The target was the YhcG N-terminal domain-containing protein from bacteria: MSDKPVSLLIPPEGYADWLGDLKTRIHAAQQRATLAVNRELVLLYWQIGRDILARQAEQGWGAKVIDRLAQDLRRAFPDMKGFSRANLMYMRAFAECFRQPKMRPV

The starting nanobody, numbered sequentially along its chain: EVQLVESGGGLVQPGGSLRLSCAASDYTFGIIAMGWYRQAPGKGREFVAAISSEGITSYADSVKGRFTISRDNSKNTVYLQMNSLRAEDTAVYYCAAFRLLGVIRQYWGQGTQVTVSS

The predicted pose of the binder on its target:
Amino acid sequence: MSDKPVSLLIPPEGYADWLGDLKTRIHAAQQRATLAVNRELVLLYWQIGRDILARQAEQGWGAKVIDRLAQDLRRAFPDMKGFSRANLMYMRAFAECFRQPKMRPV
Amino acid sequence: EVQLVESGGGLVQPGGSLRLSCAASDYTFGIIAMGWYRQAPGKGREFVAAISSEGITSYADSVKGRFTISRDNSKNTVYLQMNSLRAEDTAVYYCAAFRLLGVIRQYWGQGTQVTVSS
Repeated sequence: MSDKPVSLLIPPEGYADWLGDLKTRIHAAQQRATLAVNRELVLLYWQIGRDILARQAEQGWGAKVIDRLAQDLRRAFPDMKGFSRANLMYMRAFAECFRQPKMRPV
Repeated sequence: EVQLVESGGGLVQPGGSLRLSCAASDYTFGIIAMGWYRQAPGKGREFVAAISSEGITSYADSVKGRFTISRDNSKNTVYLQMNSLRAEDTAVYYCAAFRLLGVIRQYWGQGTQVTVSS
């Protein structure tokens, strides 16, 4: 028999069924983690949108300020994808739909 | 991508009623809100009503008390019941959805015409 350390051409009995179940459990855990992050991001993005709306109404924030905000946030949080200018504008649009202070997490 | 299909538009007399429907058919996981905007000829698109995935509703002041937004049991279809219609309600009505999976994006349907005319 080959002694090659990583070459296991014929899996052990029951391996395929066990692997199928493991893949299912991994997918379920990934979905639960995604939903939890989604709930936190809904509140965060709504709050950012509300802040932008308030600043535009009270202090006259224009497009250049939003561009600067996107740059500063991407610099501060380089691993997050949600801080493009387009996404800040979507956050504002979302918050404009729900102006009530009772916006709840999903 | 999320696909939104509106229906229910038409011609109605002032004081009449219509019910609009919007069905989301693809990639509905992560939708956090759906709603309606409208655009009259020569004007910009304006917000009408929205409903969140938790059932929180919001309305433009111009339609409060006359329009009601609701969702079906599947949460993939929203309805806009429009009562006491006026000539100024004439517009193309667009369904919109907000989807959040890490990033937030807004999606649009193709629109359905509502005409209020005697």

All structures and binding effects described here were predicted by computation, and none was measured.

## Step 1: Positions 52, 98 and 105

Substituting S to I at position 52, F to Y at position 98 and R to K at position 105 was predicted to impair binding severely, and the starting design remained the running best. Binder F98, in CDR3, had rested against target A93, F94 and C97, while S52 in CDR2 met the target's own F98 and R105 grazed target Y90. The variant could not be placed reliably. An added hydroxyl may have suited the nonpolar patch at A93 and F94 poorly, though the three effects could not be separated.

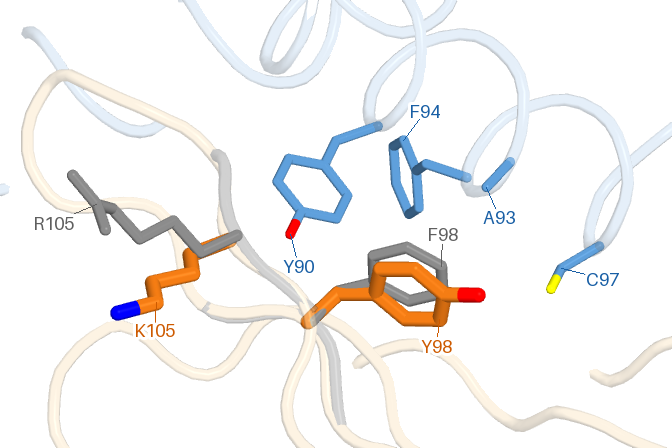
Binder F to Y at position 98 and R to K at position 105, laid onto the earlier pose near target Y90, A93, F94 and C97, with old side chains gray, new ones orange and target residues blue. Dashes in these pictures mark polar contacts in a single prediction; the text counts only contacts that most of the models share.

## Step 2: Position 104

On its own, I to T at position 104 was expected to hurt binding badly and was dropped. This CDR3 isoleucine had nestled among target Y45, Y90 and F94, with its backbone hydrogen-bonded to target N87. Threonine left no dependable model of the complex. It keeps the branched shape but is smaller and polar, so it probably filled the aromatic pocket poorly.

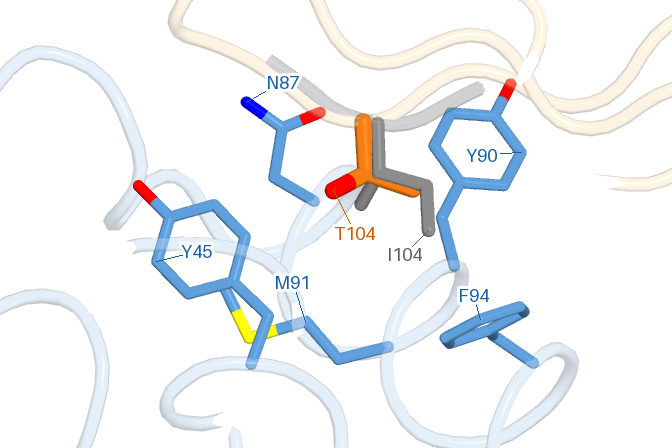
Binder I to T at position 104, with target Y45, N87, Y90, M91 and F94.

## Step 3: Positions 51, 98 and 100

The combination of I to V at position 51, F to V at position 98 and L to F at position 100 was predicted to diminish binding sharply and was discarded. In CDR3, L100 had lain along target N38, L41, V42 and Y45, with a backbone hydrogen bond to N38, whereas I51 in CDR2 only brushed target F98. No credible bound arrangement emerged. Shrinking binder F98 could have left a gap, and enlarging L100 could have crowded the target helix.

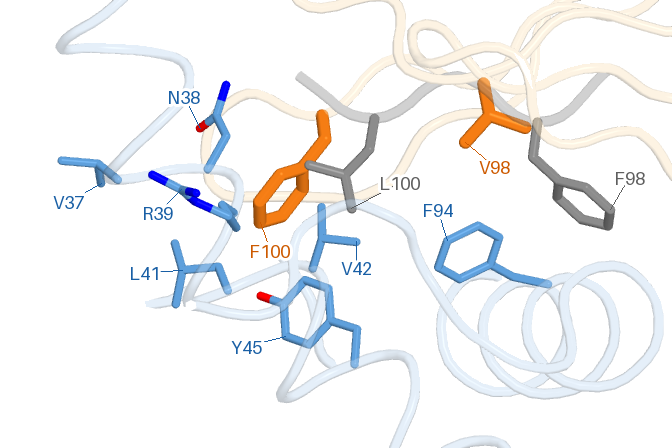
Binder L to F at position 100 and F to V at position 98, with target N38, L41, V42, Y45 and F94.

## Step 4: Positions 58 and 98

Pairing S to M at position 58 with F to H at position 98 was also predicted to impair binding greatly, and neither was kept. S58 in CDR2 had hydrogen-bonded to the backbone of target C97 and leaned on target F98. The variant's placement was uncertain. Methionine may have been too long there, or histidine too polar to replace binder F98 against target A93, F94 and C97.

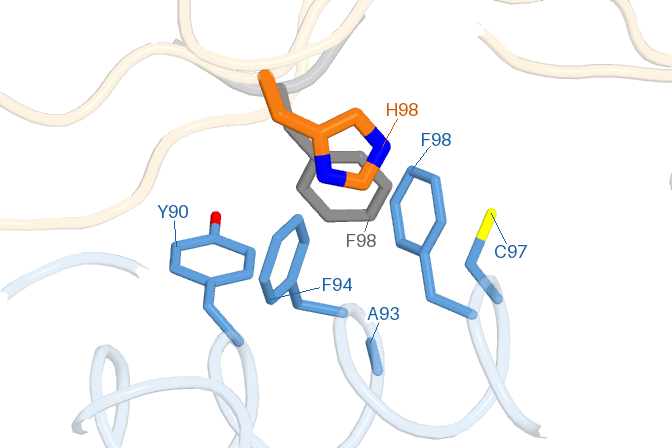
Binder F to H at position 98, with target Y90, A93, F94, C97 and F98.

## Step 5: Positions 33 and 54

A large loss of binding was predicted for A to W at position 33 with E to I at position 54, so the running best stood. A33 in CDR1 had sat directly against target F98, while E54 in CDR2 had no lasting contact. With no trustworthy complex to inspect, crowding by tryptophan in a space that held a methyl group was a plausible but untested explanation.

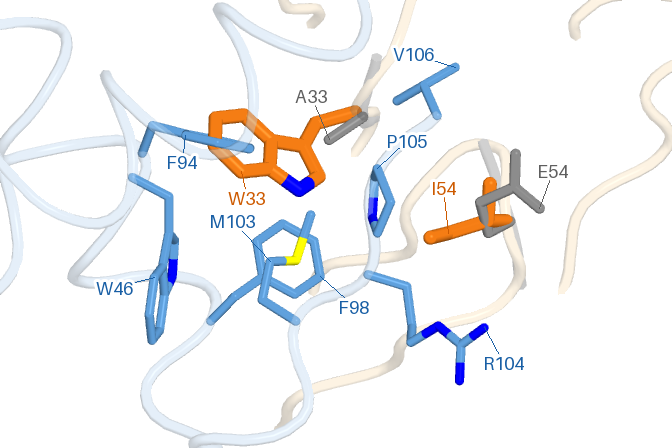
Binder A to W at position 33 and E to I at position 54, laid onto the earlier pose near target F94, F98, M103 and P105.

## Step 6: Position 58

The single substitution S to G at position 58 was predicted to improve binding, and the variant became the running best. Glycine gave up serine's hydrogen bond to the target C97 backbone and only skimmed target C97 and F98, but nearby binder A50 gained contact with C97. Removing the side chain may have let CDR2 settle more snugly, a benefit that apparently outweighed the lost bond.

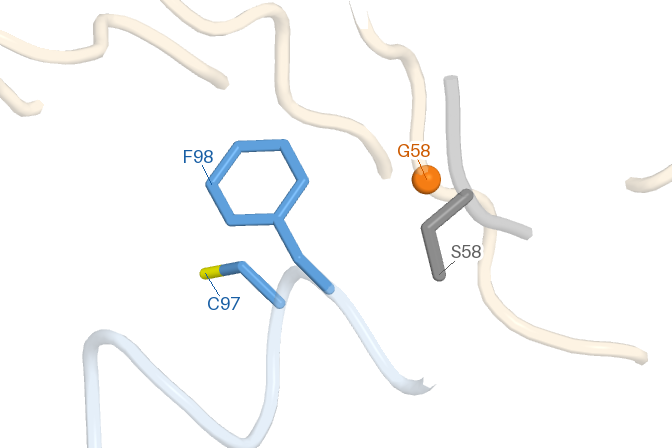
Binder S to G at position 58, with target C97 and F98.

## Step 7: Positions 54, 99 and 106

Together, E to G at position 54, R to Q at position 99 and Q to R at position 106 were expected to help binding, and all three were carried forward. G54 now brushed target P105, which binder S52 also engaged. In CDR3, position 99 made no persistent contact before or after, and R106 lay against target Y90 as glutamine had.

Meanwhile, binder F29 lost contact with target L35, R105 eased away from target Y90, and G102 lost a backbone hydrogen bond to target N38. A closer approach of CDR2 to the target loop may have compensated, but no single substitution could be credited.

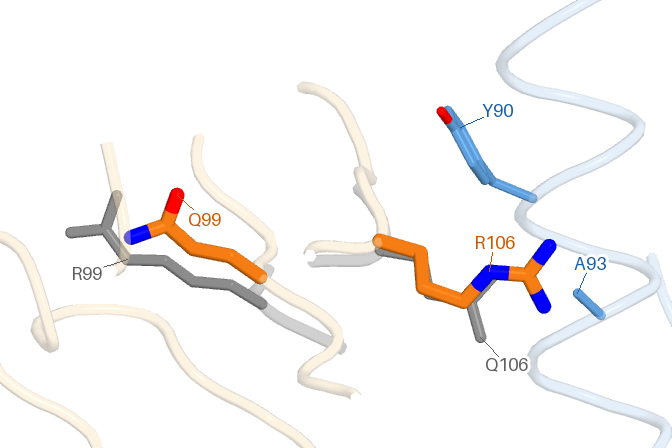
Binder Q to R at position 106 and R to Q at position 99, with target Y90 and A93.

## Step 8: Positions 29 and 59

Making F to Y at position 29 and Y to W at position 59 was predicted to boost binding, and both entered the running best. In CDR1, F29 had rested on target Q31, whereas Y29 only grazed target T34. In CDR2, W59 reached target M103, where tyrosine had made no stable contact. A broad indole ring suits methionine's flexible, sulfur-containing side chain and may explain the gain, although it was not tested alone.

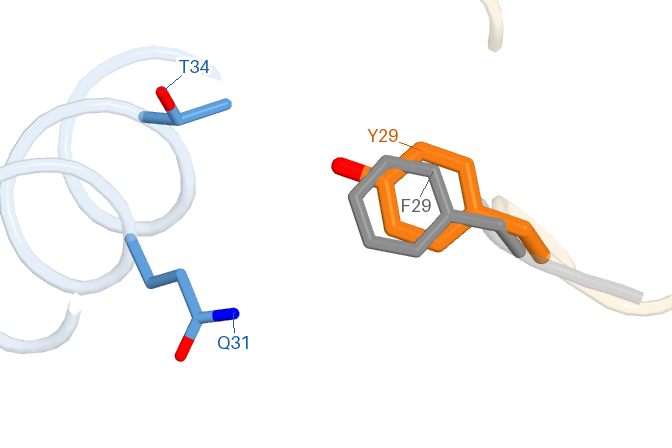
Binder F to Y at position 29, with target Q31 and T34.

## Step 9: Position 52

Introducing S to Y at position 52 was expected to hurt binding, and serine was retained. It had touched target F98 and P105, while tyrosine spread across target V42, F94, F98 and M103. Binder L100 gained contact with target N38, but A33 lost target F94 and I56 lost target P105. The ring may have won its wider reach by displacing neighbors that already fitted well.

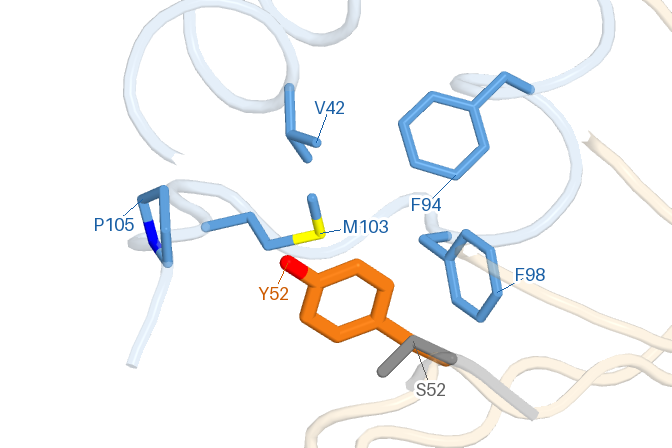
Binder S to Y at position 52, with the old binder laid onto the new pose beside target V42, F94, F98, M103 and P105.

## Step 10: Positions 57, 104 and 105

The set of T to F at position 57, I to E at position 104 and R to F at position 105 was predicted to diminish binding drastically and was set aside. T57 in CDR2 had only lightly met target F98 and M103, as had R105 with target Y90. The variant had no well-defined bound position. Putting a charge in place of I104, among target Y45, Y90 and F94, was the likeliest cause, though not an isolated one.

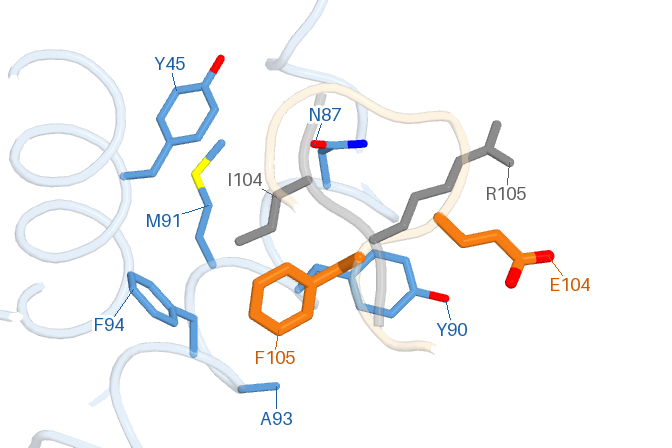
Binder I to E at position 104 and R to F at position 105, laid onto the earlier pose near target Y45, N87, Y90 and F94.

## Step 11: Position 100

By itself, L to D at position 100 was predicted to impair binding heavily, so leucine stayed. It had covered target L41, V42 and Y45, and without it the complex could not be modelled with confidence. Short, charged aspartate would probably cover less of this hydrophobic surface and be costly to strip of water.

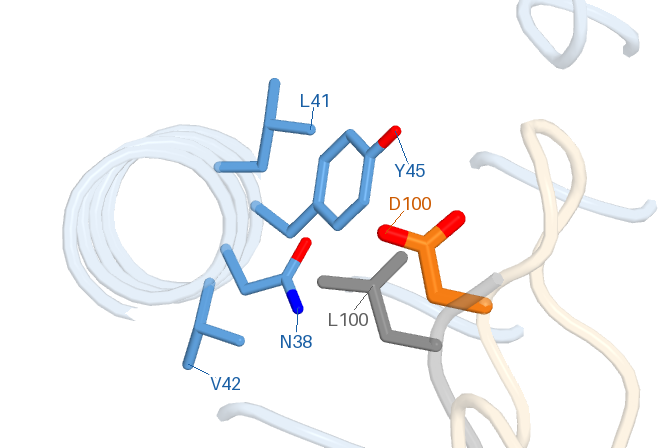
Binder L to D at position 100, with target N38, L41, V42 and Y45.

## Step 12: Positions 58, 103 and 105

Binding was expected to be hurt substantially by G to F at position 58, V to F at position 103 and R to M at position 105, and none was adopted. G58 had skimmed target C97, F98 and M103, V103 in CDR3 had lain against target K81 and N87, and R105 had grazed target Y90. No reliable arrangement was found. Either new ring might have overfilled a site previously held by a small residue.

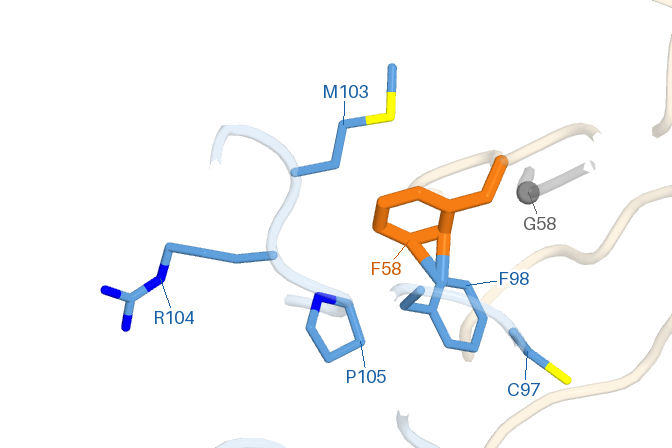
Binder G to F at position 58, with target C97, F98, M103, R104 and P105.

## Step 13: Positions 29, 52 and 104

Combining Y to W at position 29, S to Y at position 52 and I to Y at position 104 was predicted to diminish binding markedly, leaving the running best unchanged. Binder Y29 had been marginal, beside target T34, and the variant gave no dependable contacts to compare. Tyrosine at position 52 had already been unfavorable alone, and another at position 104 may have fitted poorly between target Y45, Y90 and F94.

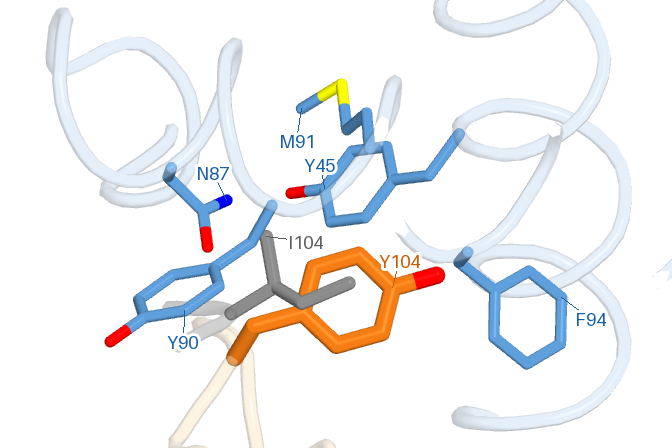
Binder I to Y at position 104, with target Y45, N87, Y90, M91 and F94.

## Step 14: Positions 58 and 102

With G to T at position 58 and G to P at position 102, binding was predicted to be strongly impaired, and both glycines were kept. T58 restored the hydrogen bond to the target C97 backbone and pressed against target C97 and F98. Binder S52 gained a hydrogen bond to the target P105 backbone, and I56 gained contact with target F98 as A50 lost it.

In CDR3, P102 lacked glycine's backbone hydrogen bond to target Y45 and only brushed target L41 and Y45. These mixed changes did not explain so large a loss, although rigid proline may have strained the loop or threonine may have disturbed the seating of CDR2.

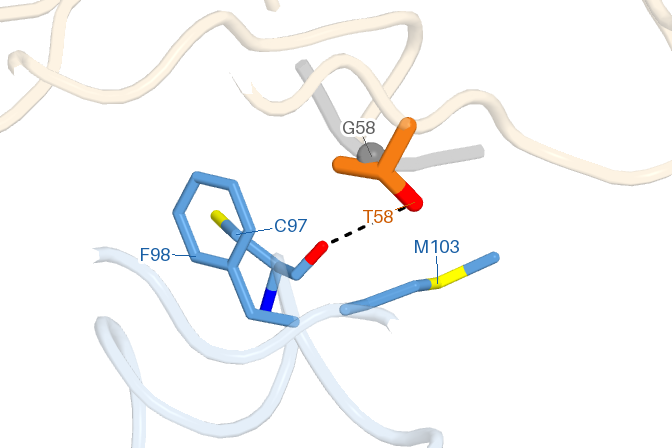
Binder G to T at position 58, with target C97, F98 and M103.

## Step 15: Position 102

The substitution G to E at position 102 was predicted to leave binding essentially unchanged and was not carried forward. Glutamate traded the backbone hydrogen bond to target Y45 for contact and a salt bridge with target K81. Binder Y27 and Y29 also reached target H27, and Y29 hydrogen-bonded to target Q30. Gains and losses appeared to cancel, perhaps because a salt bridge adds little when water competes for both charges.

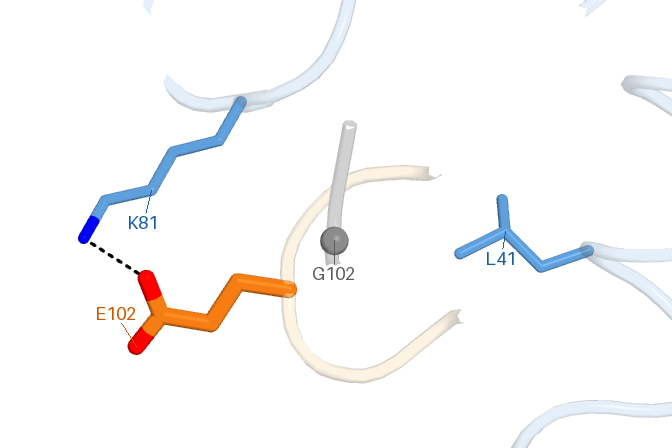
Binder G to E at position 102, with target L41 and K81.

## Step 16: Position 100

Taken alone, L to K at position 100 was expected to hurt binding severely and was rejected. Leucine's contacts with target L41, V42 and Y45 gave way to an ill-defined complex. Since aspartate had fared similarly, this patch seemed to disfavor charge of either sign, even at the end of lysine's long hydrocarbon chain.

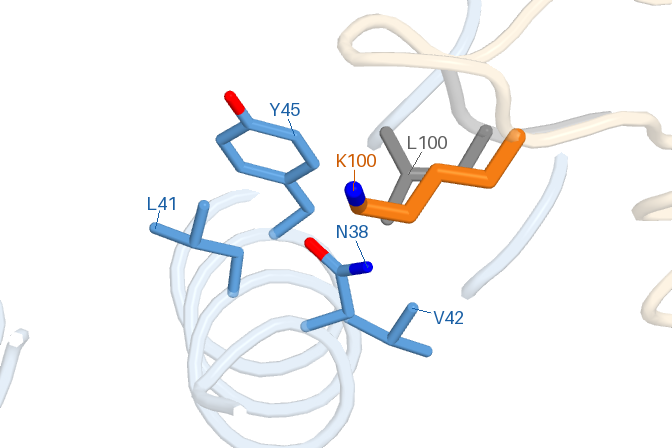
Binder L to K at position 100, with target N38, L41, V42 and Y45.

## Step 17: Positions 33, 57 and 104

A steep decline in binding was predicted for A to M at position 33, T to S at position 57 and I to V at position 104, so the running best held. A33 had fitted against target F94 and F98, while T57 was peripheral. The variant could not be positioned with any certainty. Methionine may have crowded those rings, or valine may have underfilled the pocket that I104 occupied between target Y45, Y90 and F94.

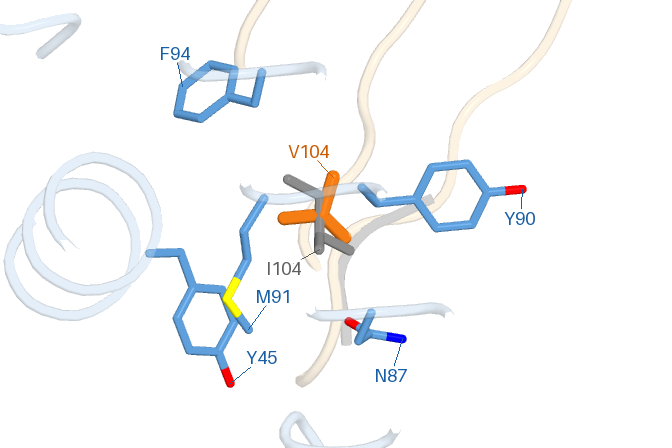
Binder I to V at position 104, laid onto the earlier pose near target Y45, N87, Y90, M91 and F94.

## The final design and the target's preferences

The best design overall came from step 8 and was predicted to bind far better than the start, with a confidently modelled interface. It carried Y29, G54, G58, W59, Q99 and R106.

Its sequence was: EVQLVESGGGLVQPGGSLRLSCAASDYTYGIIAMGWYRQAPGKGREFVAAISSGGITGWADSVKGRFTISRDNSKNTVYLQMNSLRAEDTAVYYCAAFQLLGVIRRYWGQGTQVTVSS

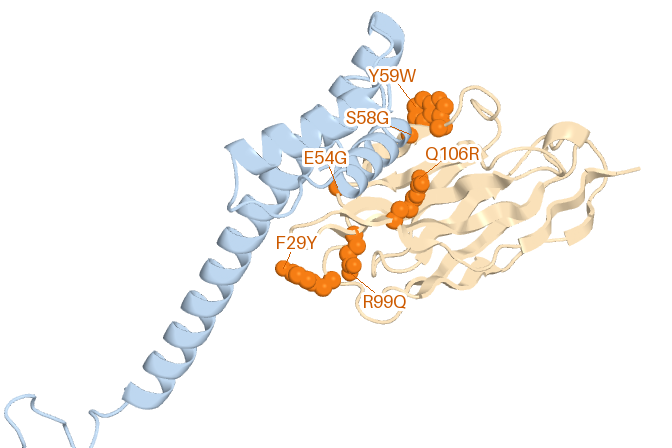
The whole final complex, with the target pale blue, the binder pale orange and side chains that differ from the start shown as orange spheres.

The predictions favored a hydrophobic CDR3 against the target's helices. Single substitutions supported leucine at binder position 100, on target L41, V42 and Y45, and isoleucine at position 104, among target Y45, Y90 and F94. Binder F98, on target A93, F94 and C97, also appeared worth keeping, although it was only ever replaced alongside other residues. Binder I32 on target V42 and F94, and framework F47 on target C97, extended this surface but were never varied.

Around target C97, F98 and P105, the predictions favored small binder residues: glycine at position 58, serine at position 52 and, less certainly, alanine at position 33. Tryptophan at position 59 against target M103 and glycine at position 54 belonged to favorable combinations, while position 102 accepted either glycine or glutamate.

The changes to avoid were charge at position 100, a smaller polar residue at position 104 and probably any other departure from isoleucine there, and bulk beside target F98. Added hydrogen bonds or salt bridges did not by themselves improve predicted binding, which seemed to depend more on a close, uncrowded hydrophobic fit.